The site on this DUF465 domain-containing protein from Oecophyllibacter saccharovorans posed a problem of mixed chemistry. Its helices displayed acidic, basic and greasy side chains close together, so a binder had to cover nonpolar surface while accommodating charges of both signs.

Target sequence: MTDEKALRHLASELSTLSKDFNHLRNKALEEHHAERTPQAGAFEVESETLDEAINQLEQIENERKAGPLSAESEKKVTLLHKLVTDMKGKLPVDRK

Starting nanobody (VHH): QVQLVESGGGLVQAGGSLRLSCAASGLTVSNYAMGWFRQAPGKEREFVAAINLIETTNYADSVKGRFTISRDNSKNTQYLQMNSLKPEDTAVYYCAATRRFRPTSIDKADYWGQGTQVTVSS

Modelled complex:
């Protein structure tokens, strides 16, 4: 059963990933302007996905403040953890 | 190469039920937002239902309470359960997948199936 502390930790992980992918997206856009590259839209999907995930987690956090999470919401928390793992795997090895 | 293959369409009487399947190859359905769209003759393709990466679902108003989208990750397949069918549900139904969150427009899906015909007789 997921508690509020676990949800705050998950929210922090999603926020960190969102910042990382927003930075990567902006850097890719700068590189596109300097040279015509096939990566003009790089990382846009990841940024949008993380924004949606953060919004969904806010709804789950609100549910938890009112009581234990439903089974449906607990499954969504599990899938959000999977998303965090998947997104971490998409980060470039050499992050500055 | 990605391929989405719809099945389960056919002719059914009003009030009946059908279950559409969309079998995927070349992608893992749990890594995509997926959905169903439909197109009746002489009309534009319209949104029916979607399921996102964390299995939150969304439906067109015209099908809420009658249609249920789901997926079975072990079979790499998504489904559309259609109950209480009406003649106005007659259309070609298309499976779609996108790396984006739920598309706000039909043009944002990355992959489409070939379509399966659903005909609801009165």
């Amino acid at each position: 059963m997921t508690d509020e502390k676990a949800l705050r930790h998950l929210a922090s992980e999603l926020s960190t990933l969102s910042k990382d992918f927003n930075h990567l997206r902006n850097k890719a856009l700068e590189e596109h302007h300097a040279e015509r590259t096939p990566q003009a839209g790089a990382f846009e999907v990841e940024s949008e996905t993380l924004d949606e995930a953060i919004n969904q987690l806010e709804q789950i956090e609100n549910e938890r403040k009112a009581g234990p999470l439903s089974a449906e919401s607990e499954k969504k928390v599990t899938l959000l953890h999977k998303l965090v793992t998947d997104m971490k795997g998409k980060l470039p090895v050499d992050r500055k | 190469q990605v391929q989405l293959v719809e099945s389960g369409g056919g002719l059914v009487q009003a009030g009946g039920s059908l279950r559409l399947s969309c079998a995927a190859s070349g992608l893992t359905v749990s890594n995509y937002a997926m959905g169903w769209f439909r197109q009746a003759p002489g009309k534009e393709r319209e949104f029916v239902a979607a399921i996102n990466l964390i299995e939150t679902t969304n439906y067109a108003d015209s099908v809420k309470g009658r249609f249920t989208i789901s997926r079975d990750n072990s079979k790499n397949t998504q489904y559309l359960q259609m109950n209480s069918l009406k003649p106005e549900d007659t259309a070609v139904y298309y499976c779609a997948a996108t790396r984006r969150f739920r598309p706000t427009s039909i043009d944002k899906a990355d992959y489409w199936g070939q379509g399966t015909q659903v005909t609801v007789s009165s």

Numbering is sequential along each chain, with no antibody scheme applied. All structures and outcomes here were model predictions, untested by experiment.

In the starting design, CDR2 lay against the target's Q56, K75, K76, L79 and L80, CDR3 met its V45, E48 and E52, and CDR1 reached its K82. Each mutant was made from the running best and compared with it. All changes were to the binder.

## Mutant 1: F101Y and R102K

In CDR3, F101 rested against the target's E52, which R102 only grazed. Computed binding went down. Neither new residue held a steady contact, and the binder shifted: its N31 traded target K82 for K90, and its I54 left target Q56 and K76. Either change could have been responsible.

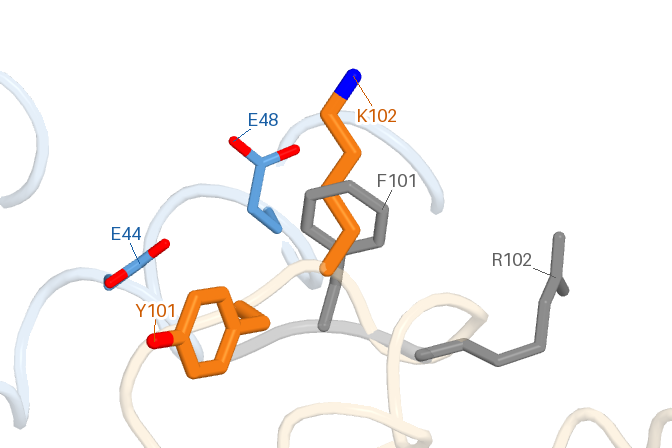
F101Y and R102K near target E44 and E48, with the old binder overlaid on the new pose (old side chains gray, new ones orange, target residues blue). Dashes in these pictures mark polar contacts in a single prediction; the text counts only contacts that most of the models share.

## Mutant 2: E55M

E55 in CDR2 formed a salt bridge with the target's K75 and leaned on its L79. Predicted binding was much weaker, and the binder could not be placed reliably. Methionine could offer leucine a greasy surface, but the lost charge pair probably mattered more.

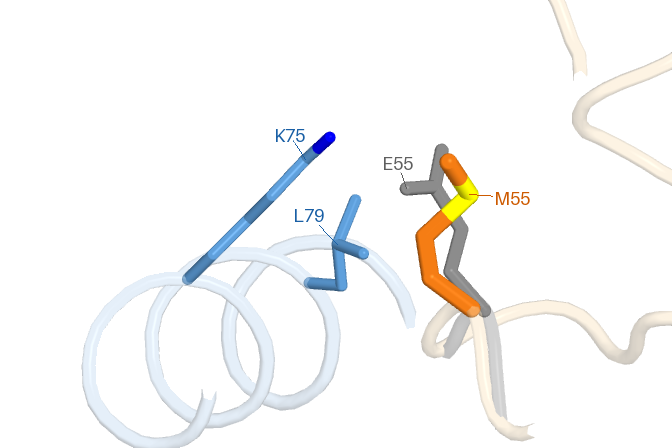
E55M overlaid on the earlier pose, beside target K75 and L79.

## Mutant 3: R100N

R100 in CDR3 lay against the target's V45 and paired with its E48. The mutant underperformed in silico, and its binding position was uncertain. Asparagine, short and neutral, presumably could not replace the salt bridge.

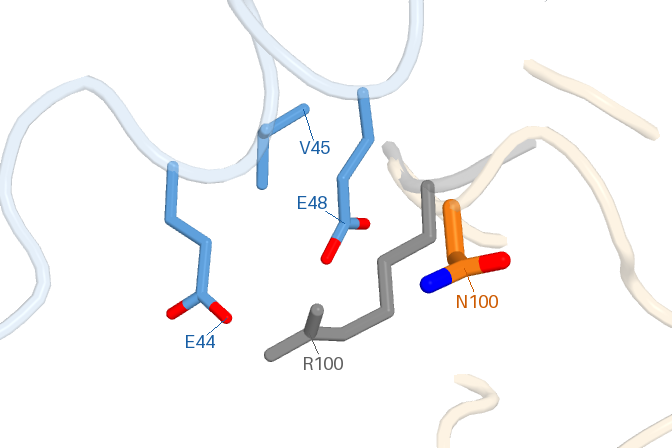
R100N overlaid on the earlier pose, near target E44, V45 and E48.

## Mutant 4: E55R

This change reversed the charge that paired with the target's K75, beside L79. It was predicted to be strongly deleterious, with no dependable pose. Arginine would be expected to repel lysine, and together with E55M this pointed to a need for negative charge here.

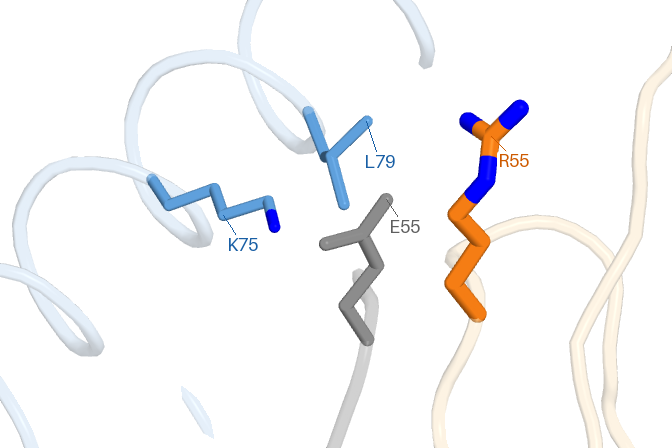
E55R with target K75 and L79.

## Mutant 5: I54F and T56E

In CDR2, I54 nestled among the target's Q56, K76, L79 and L80, while T56 hydrogen-bonded to that same glutamine and lysine. Computed binding fell sharply, and no clear arrangement emerged. Both replacements were larger and may have crowded the site, though their effects could not be separated.

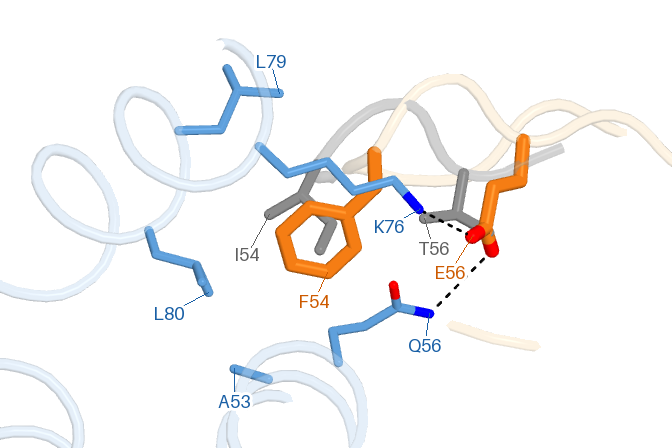
I54F and T56E among target A53, Q56, K76, L79 and L80.

## Mutant 6: N58E and T98S

Neither N58 in CDR2 nor T98 in CDR3 touched the target consistently. The mutant outperformed the starting design in silico and became the running best. E58 and S98 also stayed off the target, so their contacts did not explain the gain.

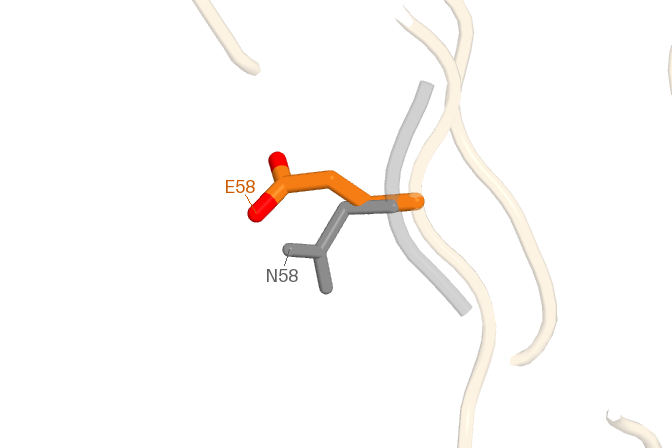
N58E, with no target residue close enough to draw.

## Mutant 7: R100F

An aromatic ring replaced the arginine paired with the target's E48. Predicted binding was far weaker. F100 merely brushed target E44, V45 and E48, and binder N31 lost its hydrogen bond to target K82. An uncharged ring seemed a poor match for this acidic patch.

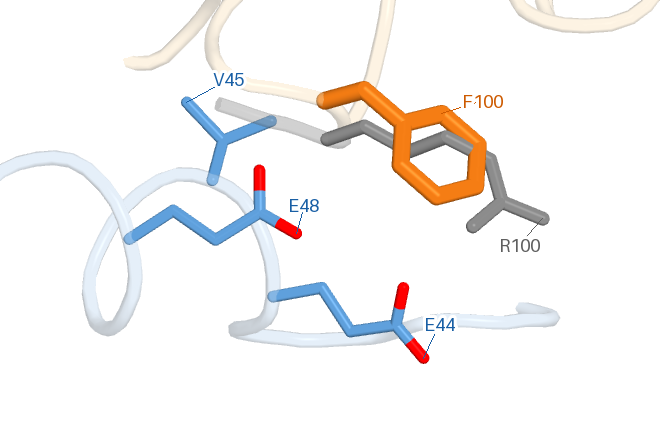
R100F near target E44, V45 and E48, with the old binder overlaid on the new pose.

## Mutant 8: N31S

N31 in CDR1 hydrogen-bonded to the target's K82. The change was predicted to be roughly neutral and was not kept. The shorter serine made no lasting contact, suggesting that the bond contributed little.

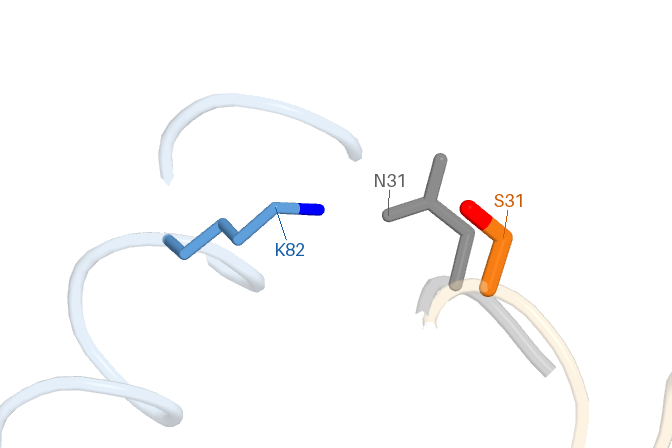
N31S and target K82.

## Mutant 9: T56S and R102F

Binder T56 hydrogen-bonded to the target's Q56 and K76, and in the running best R102 formed a salt bridge with target E52. Computed binding dropped steeply, leaving the pose unresolved. Losing the charge pair was a plausible cause, but so was losing threonine's methyl group, which can help orient its hydroxyl.

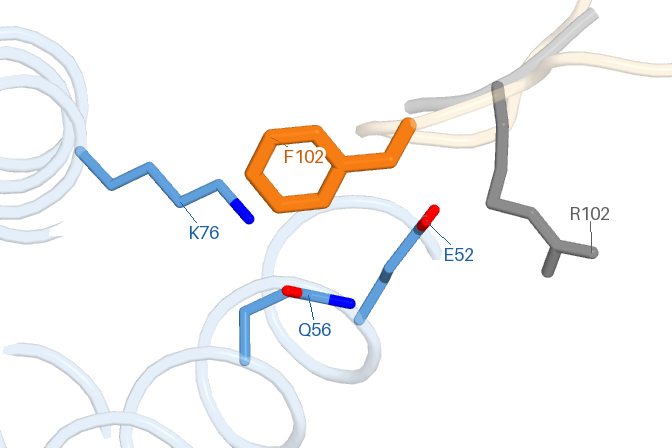
R102F, shown with target E52, Q56 and K76.

## Mutant 10: R100K and F101N

R100 paired with the target's E48, and F101 by now spread across its T49, E52, A53 and Q56. Predicted binding was about the same, and the running best stood.

In a shifted pose, K100 paired with target E44, while N101 hydrogen-bonded to target T49 and E52 and, through a backbone bond, to E48. Binder N52 gained a bond to target E52, but binder I54 left target Q56 and K76. The new polar contacts apparently offset the lost packing.

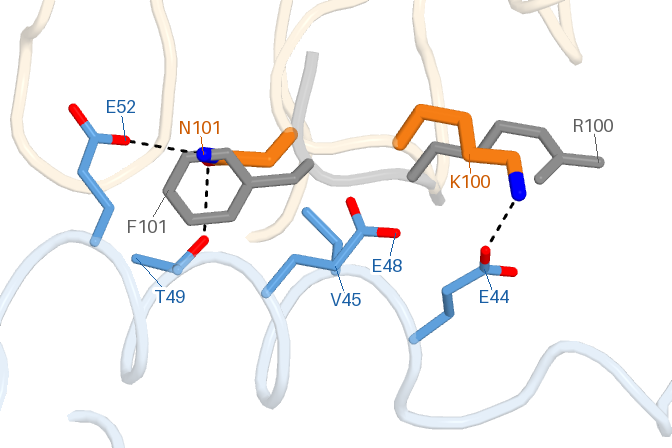
R100K and F101N with target E44, V45, E48, T49 and E52, the old binder overlaid on the new pose.

## Mutant 11: L53Y and T56D

In CDR2, L53 skimmed the target's T49, L79 and L83, and T56 bonded to its Q56 and K76. The mutant underperformed badly in silico and could not be positioned with confidence. Tyrosine may have been too bulky, or aspartate may have spoiled the hydrogen bonds despite the nearby lysine.

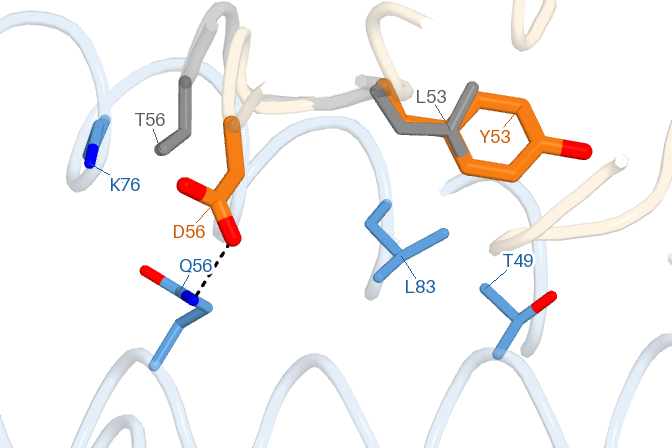
L53Y and T56D near target T49, Q56, K76 and L83.

## Mutant 12: I54V and R99S

I54 sat against the target's Q56, K76, L79 and L80, whereas R99 in CDR3 lightly touched its V45 and T49. The pair was predicted to be highly deleterious, and the pose became unreliable. Valine may have underfilled the space by the leucines, though a role for R99 could not be excluded.

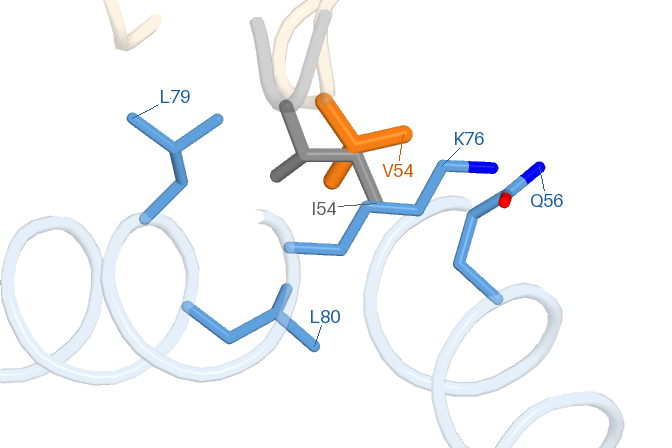
I54V with target Q56, K76, L79 and L80.

## Mutant 13: V29I and K108R

V29 in CDR1 had no regular target partner, and K108 in CDR3 only just reached the target's E48. Computed binding went up, and both changes entered the running best. R108 formed a salt bridge with E48, while I29 stayed off the target. Arginine's longer reach offered a likely explanation, although it was not tested alone.

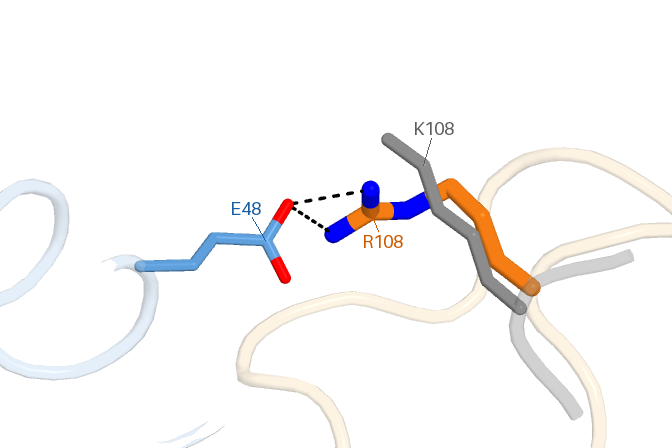
K108R and target E48.

## Mutant 14: R100Y and R108Y

Both arginines formed salt bridges with the target's E48. With tyrosines in their place, predicted binding was much weaker. Y100 lay against target V45 and E48, and Y108 hardly reached E48. As with R100F, ring contacts seemed unable to make up for lost charge.

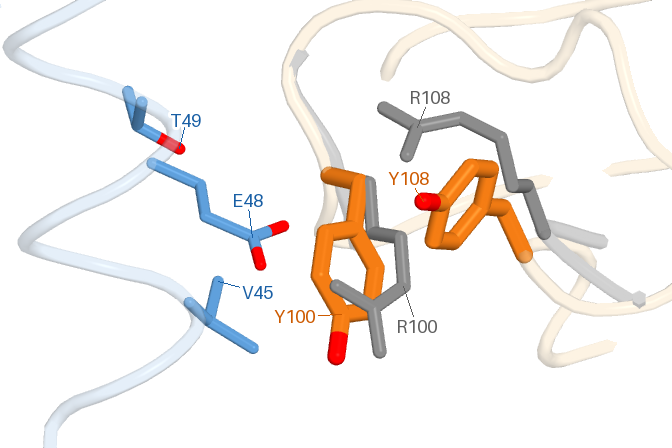
R100Y and R108Y near target V45, E48 and T49.

## Mutant 15: T56S and F101I

Binder T56 bonded to the target's Q56 and K76, and F101 covered its T49, E52, A53 and Q56. Computed binding went down by a wide margin. The binder moved, with S56 bonding to target E52 and I101 resting on target E48. Binder I54 slid from target L79 and L80 to A53, and uncovering those leucines may have been costly.

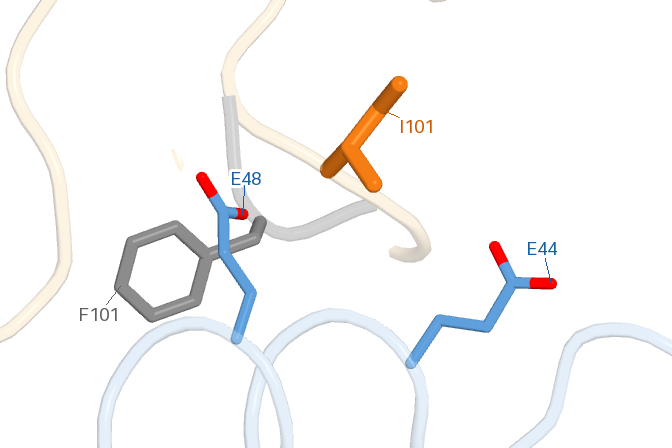
F101I near target E44 and E48, with the old binder overlaid on the new pose.

## Mutant 16: F101L

This time the ring covering the target's T49, E52, A53 and Q56 was replaced alone. The mutant greatly underperformed in silico, without a trustworthy pose. Hydrophobicity seemed insufficient: leucine had neither phenylalanine's broad face nor the hydrogen-bonding side chain that asparagine used in mutant 10.

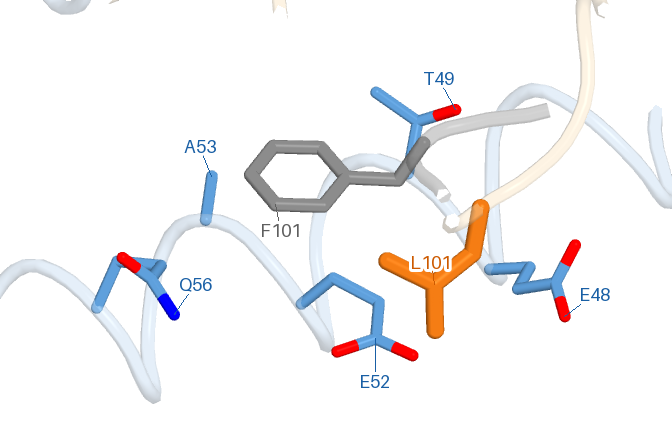
F101L overlaid on the earlier pose, with target E48, T49, E52, A53 and Q56.

## Mutant 17: Y32F

Y32 in CDR1 made no persistent contact with the target. Computed binding was essentially unchanged, and tyrosine was retained. F32 likewise found no partner, so the hydroxyl appeared dispensable.

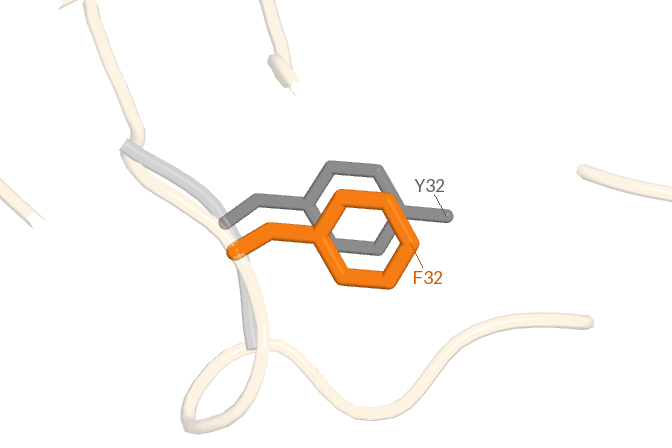
Y32F, with no target residue near enough to show.

## Mutant 18: P103V

P103 in CDR3 had no stable contact with the target. The change was predicted to be beneficial and joined the running best. V103 made none either. Removing proline's backbone constraint may have helped the loop settle, but the contacts offered no explanation.

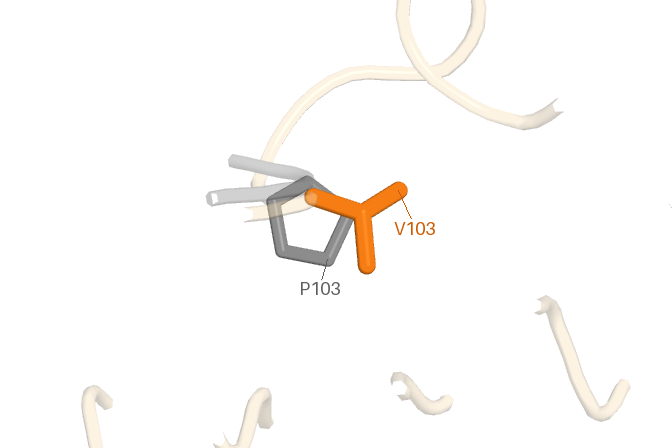
P103V, with no target residue within drawing distance.

## What the predictions favored

The overall best was mutant 18, carrying V29I, N58E, T98S, P103V and K108R. Its predicted binding was far stronger than that of the starting design, and its interface was modelled with confidence.

Final sequence: QVQLVESGGGLVQAGGSLRLSCAASGLTISNYAMGWFRQAPGKEREFVAAINLIETTEYADSVKGRFTISRDNSKNTQYLQMNSLKPEDTAVYYCAASRRFRVTSIDRADYWGQGTQVTVSS

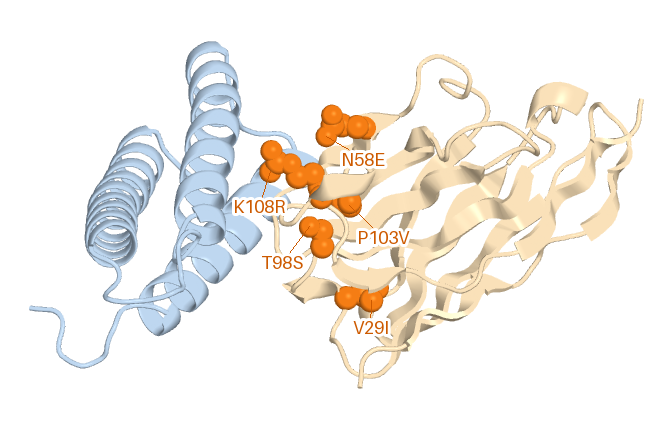
The final complex, with the target pale blue, the binder pale orange and side chains that differ from the start as orange spheres.

The predictions favored complementary charges at both ends of the site. That meant glutamate at binder position 55 facing target K75, and arginines at 100 and 108 facing target E48. Binder R102 also paired with target E52, though it was never changed alone.

Between the charges, the favored binder kept F101 across target T49, E52, A53 and Q56, I54 against the target's leucines 79 and 80, and T56 bonded to target Q56 and K76. Evidence for I54 and T56 came only from paired changes. The N31 bond to target K82 looked optional, while positions off the interface left room for predicted gains.

The changes to avoid were removing or reversing the charge at 55, putting neutral residues at 100, and replacing the ring at 101 with an aliphatic side chain. Among the changes to these central positions, only R100K with F101N preserved computed binding, and it did so in a different pose.